Client: The target is a glutaredoxin domain-containing protein from Chloroflexota.

Target sequence: MTQPTSEIVMYTHPDCPFSAAAKMDYRRNKTPYTEIDLGQQPEKIPELTALTNGERITPVIVEGSQVTIGFKGQY

Starting minibinder sequence: SNYVAEFRRIRKAKSISEIARQLRRLIARILKALDPNEPEDRIAINALRLIRRELRKAGGKDEKAIRKLANKVQVVLEAMQ

The two are predicted to dock like this:
């Protein structure tokens, strides 16, 4: 049984300004997160598209069972 | 800082090539002012450097590309405030 994690995972892309905005907001608020930069790890794109029903949308923010697509509703 | 105000003035320029030129100048000034040792500044630096590279590739005539890049600058500047 996998232990629940409180870690926040953020899927980002370097060409995505909303990904940059999300990172800056989380850091300013001192909210820790783990970044998965899909420009650096393109092999993780299937993880992203599994969360977005097939779409290449960033950012995607995962905390436990909660999946948030976009930042403040923008992507 | 008044970067957002300056950006708004740039958007009102009379030609797309002037918008592109003034955006590149604004980005260069911001990059000079940011501290690469501060993690939040580094995020903005990386984003702005990529936008600058794309602005250089678009040149002064690709209105669709330049307006898309201007919108990306606005998103980053607002996040910096």

Consultant: All structures and binding outcomes here are computed predictions, not measurements.

Client: What does Ala47Val do in the binder's helix 3?

Consultant: It is predicted to stabilize the complex. Alanine only grazes the target's Ala20, whereas valine rests against it, probably filling a small nonpolar gap with its extra methyl groups. This mutant becomes the working design.

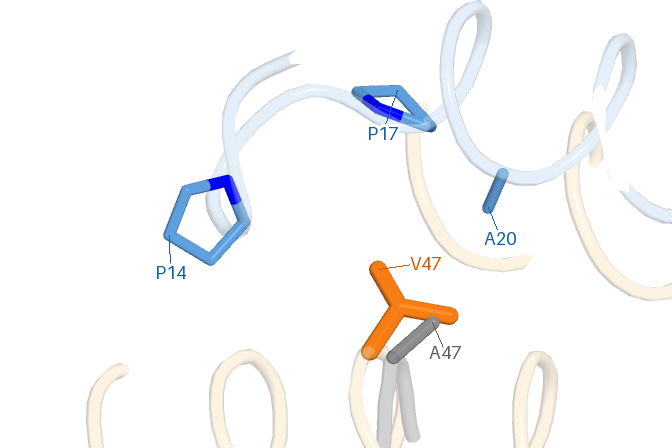
Ala47Val near target Pro14, Pro17 and Ala20, with the old side chain gray, the new one orange and target residues blue. Each close-up shows one of several predicted models, with close polar atoms joined by dashes; the text goes by what most predictions agree on, which may be fewer bonds.

Client: And Ile43Asp, a turn earlier in that helix?

Consultant: That is predicted to destabilize the complex severely, so Ile43 stays. Isoleucine lies against target Ala20, Lys23 and Met24. Aspartate forms salt bridges with Lys23 and Arg27 but gives up Ala20 and Met24, and the binder's Pro39 and Glu40 lose contacts too. The new charge pairs apparently cannot make up for the lost packing.

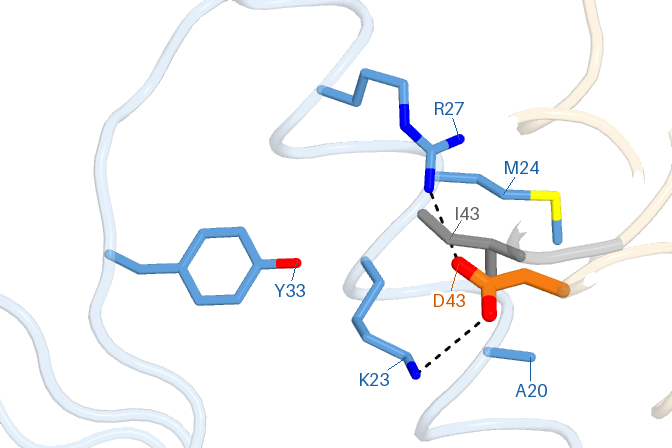
Ile43Asp with target Ala20, Lys23, Met24 and Arg27.

Client: What about Glu40Phe + Ile43Asp, both in helix 3?

Consultant: Strong destabilization is predicted, and neither is kept. The pair removes Glu40's salt bridge to target Arg28 along with Ile43's nonpolar side chain. The mutant cannot be placed reliably on the target, so what the phenylalanine does is unknown.

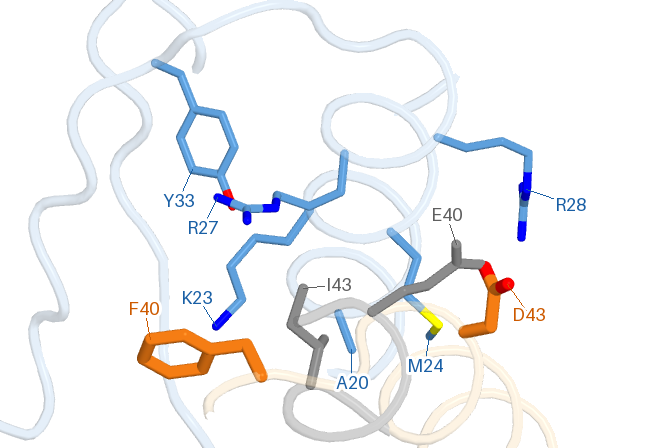
Glu40Phe + Ile43Asp laid onto the earlier design's pose, near target Lys23, Met24, Arg27 and Arg28.

Client: How does Arg25Glu + Lys72Leu fare?

Consultant: This pair is predicted to stabilize the complex, and both join the working design. In binder helix 4, Lys72 touched target Pro17; leucine also reaches Phe18 and Phe71, whose rings suit a nonpolar partner. The binder shifts, bringing its Val47 against target Ala21 and Met24 while shedding some contacts earlier in helix 3. Position 25, in helix 2, has no lasting target contact either way, so leucine is the likelier cause, though it is not tested alone.

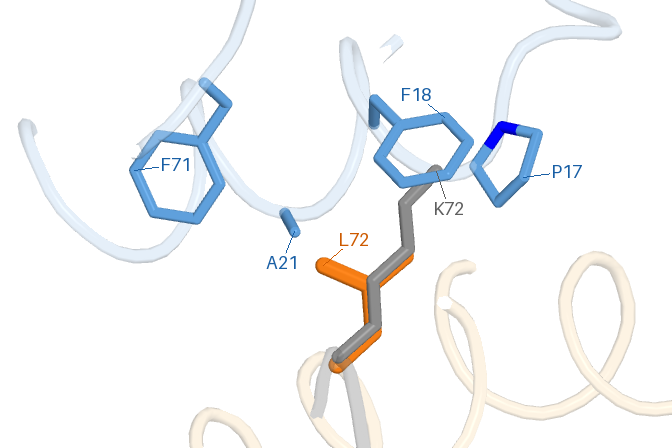
Lys72Leu with target Pro17, Phe18, Ala21 and Phe71, the old binder laid onto the new pose.

Client: What comes of Lys14Phe + Val76Ile?

Consultant: Predicted stability hardly moves, and neither is adopted. Binder position 14 sits in a loop and engages the target with neither side chain. In helix 4, Ile76 keeps valine's contact with target Met24 and adds Ala21, but the binder's Ala79 loses Met24, perhaps an even trade.

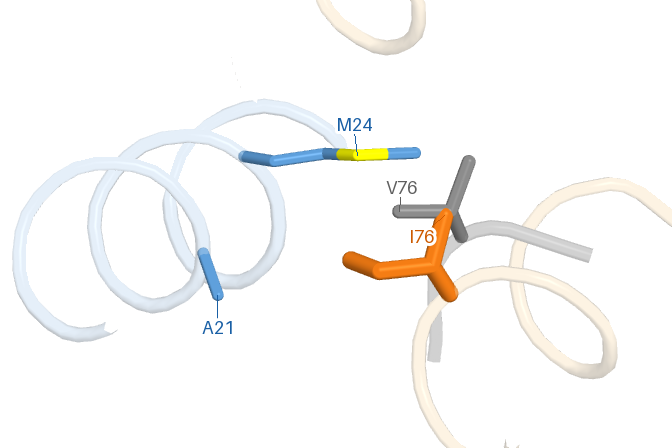
Val76Ile beside target Ala21 and Met24.

Client: And the charge reversal Glu78Lys in helix 4?

Consultant: It is predicted to leave the complex about as stable, so Glu78 remains. Glutamate has no persistent partner on the target, and lysine merely brushes target Arg28, suggesting a peripheral position.

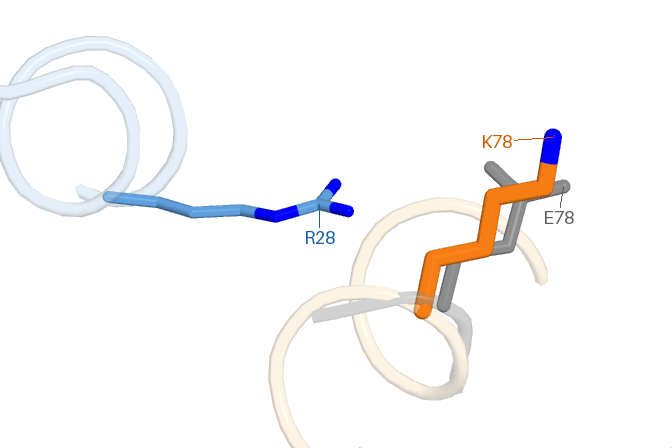
Glu78Lys near target Arg28.

Client: What happens with Lys68Leu + Leu72Phe, in the same helix?

Consultant: Together they are predicted to destabilize the complex greatly, and both are dropped. Binder Lys68 lay along target Phe18 and Gln74 and hydrogen-bonded to the Tyr75 backbone, which a leucine side chain cannot do. Phenylalanine might also crowd the site Leu72 fills. No dependable bound arrangement emerges, and either substitution could be responsible.

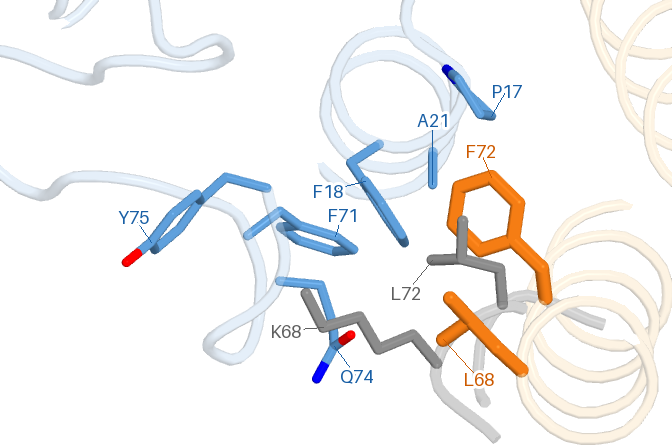
Lys68Leu + Leu72Phe with target Pro17, Phe18, Phe71, Gln74 and Tyr75.

Client: What about Leu50Glu in helix 3?

Consultant: The prediction is a much less stable complex, so Leu50 stays. Leucine sits against target Asp15 and Pro17, while the mutant's placement is uncertain. A plausible reason is that glutamate removes nonpolar cover from the proline and brings a negative charge toward the aspartate.

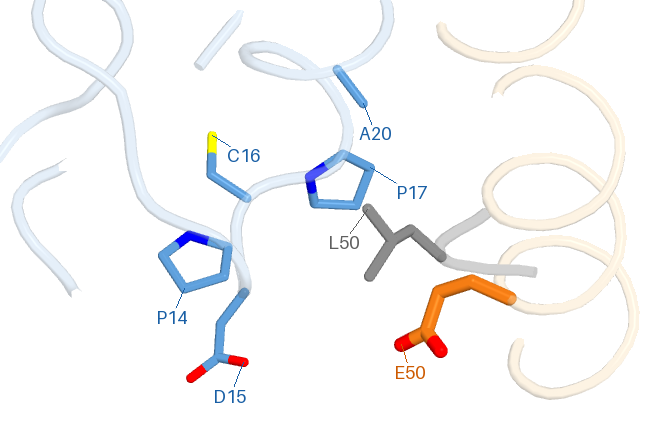
Leu50Glu near target Pro14, Asp15, Cys16 and Pro17.

Client: How about Ala44Val + Val75Asp?

Consultant: These are predicted to stabilize the complex, and the working design takes both. In helix 4, Asp75 retains valine's contact with target Phe71 and adds packing and a salt bridge with the target's Lys72. In helix 3, position 44 only skims target Met24, before and after. The salt bridge is the visible difference, but this pair cannot show which substitution matters.

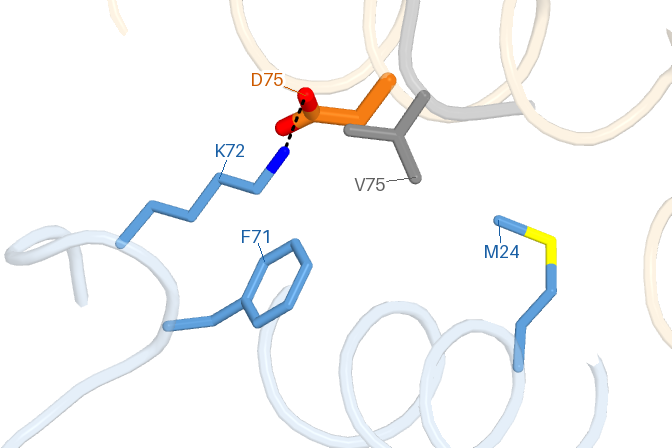
Val75Asp with target Met24, Phe71 and Lys72.

Client: What does Ile43Arg + Asp75Glu do?

Consultant: No real change in stability is predicted, and neither carries forward. Arg43 loses isoleucine's contact with target Met24 but still lies against Arg27, despite their like charges, and the binder's Glu40 switches its salt bridge from Arg27 to Arg28. Glu75 stays against target Phe71 and Lys72 without aspartate's salt bridge.

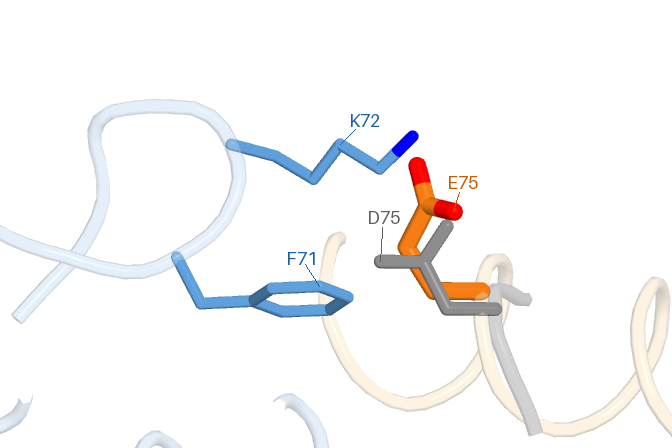
Asp75Glu beside target Phe71 and Lys72.

Client: And Glu40Gln + Glu54Leu, along helix 3?

Consultant: This mutant is predicted to destabilize the complex sharply and is set aside. Neutral Gln40 loses the salt bridge to target Arg27, while Leu54 touches target Pro17 as glutamate did. Elsewhere, binder Arg53 loses its hydrogen bond and packing with target Asp15, and binder Lys68 parts from Gln74. The acidic residues may help position the helix, but their effects are not separated.

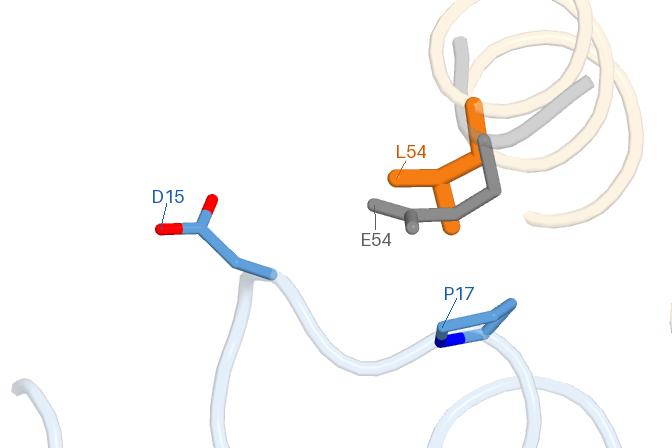
Glu54Leu near target Asp15 and Pro17.

Client: What if Asp75Val restores the original residue there?

Consultant: The complex is predicted to be about equally stable, and Asp75 is retained. Valine still contacts target Phe71 and Lys72, although the salt bridge goes, as does binder Ala79's backbone hydrogen bond to target Arg28. That bridge therefore looks dispensable. Val44 may have contributed to the earlier gain, though its contacts do not explain how.

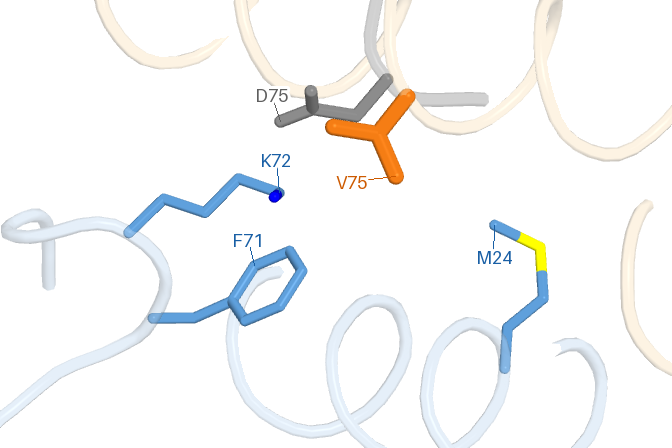
Asp75Val with target Met24, Phe71 and Lys72.

Client: What is the effect of Leu72Glu?

Consultant: It is predicted to destabilize the complex heavily, so leucine stays. Leu72 nestles among target Pro17, Phe18, Ala21 and Phe71, and the mutant finds no convincing way to sit on the target. Burying a charge among those nonpolar groups would probably cost too much.

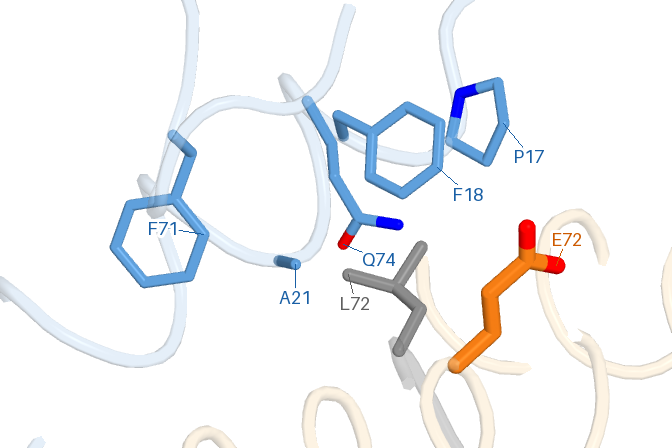
Leu72Glu among target Pro17, Phe18, Ala21 and Phe71.

Client: And Asn71Ala + Leu72Tyr in helix 4?

Consultant: A large destabilization is predicted, and the working design is unchanged. Alanine cannot make Asn71's hydrogen bond to target Gln74, and tyrosine may be too bulky or polar for leucine's site. With two substitutions and no trustworthy bound structure, the cause stays open.

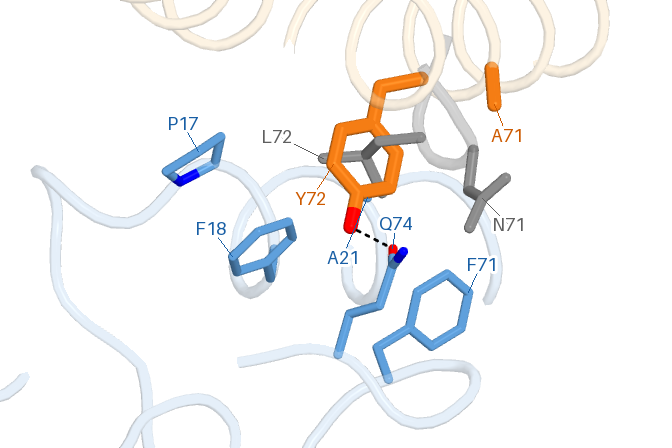
Asn71Ala + Leu72Tyr with target Pro17, Phe18, Phe71 and Gln74.

Client: How does Arg53Phe do in helix 3?

Consultant: Its predicted effect on stability is negligible, so Arg53 is kept. Arginine meets target Asp15 through packing, a salt bridge and a hydrogen bond to its backbone, while phenylalanine makes no sustained contact. Those losses do not explain the outcome, though exposed polar interactions often add little because water competes for them.

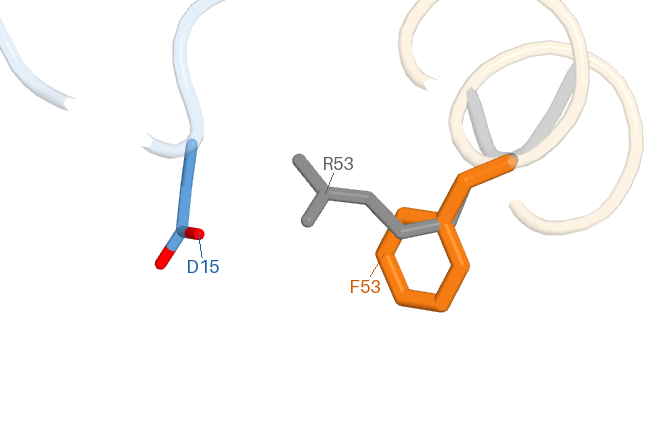
Arg53Phe near target Asp15.

Client: What about Ile43Tyr?

Consultant: It is predicted neither to stabilize nor to destabilize the complex appreciably, and Ile43 remains. Tyrosine keeps the contacts with target Met24 and Arg27 and adds Lys23, while binder Val44 settles against Met24. There seems to be room for a larger residue, but little reward.

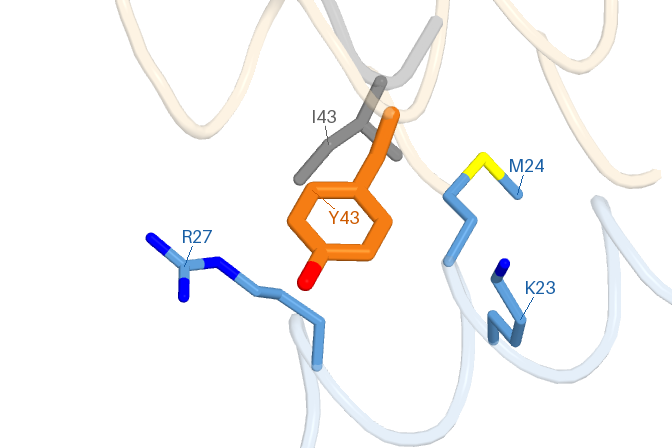
Ile43Tyr with target Lys23, Met24 and Arg27.

Client: Which design comes out best overall?

Consultant: The one carrying Arg25Glu + Ala44Val + Ala47Val + Lys72Leu + Val75Asp. It is predicted to form a far more stable complex than the starting design, with a confidently modelled interface along helices 3 and 4.

Its sequence is: SNYVAEFRRIRKAKSISEIARQLRELIARILKALDPNEPEDRIVINVLRLIRRELRKAGGKDEKAIRKLANLVQDVLEAMQ

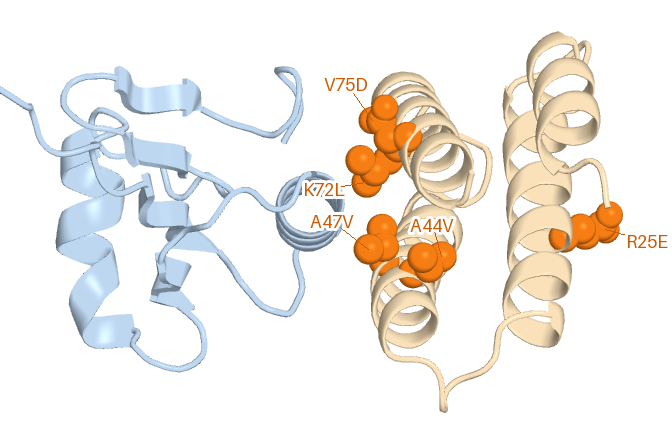
The whole final complex, with the target pale blue, the binder pale orange and side chains that differ from the start as orange spheres.

Client: So what does this target want from a binder?

Consultant: The predictions favor moderately sized nonpolar side chains at the center of the interface: binder Val47 against target Ala20, Ala21 and Met24, binder Leu50 against Asp15 and Pro17, and binder Leu72 among Pro17, Phe18, Ala21 and Phe71. Binder position 43, near target Met24 and Arg27, seems to need substantial hydrocarbon surface. Isoleucine and tyrosine serve about equally, and arginine is tolerated in a paired mutant.

Around that center, they favor keeping the binder's Glu40, Glu54, Lys68 and Asn71, although the evidence for each comes only from paired substitutions. Binder positions 53, 75 and 78 are more forgiving, and the salt bridges at 53 and 75 appear optional.

They disfavor acidic residues at binder positions 43, 50 and 72, even where new salt bridges form. Aromatic rings at binder position 72 also look risky, though neither is tested alone.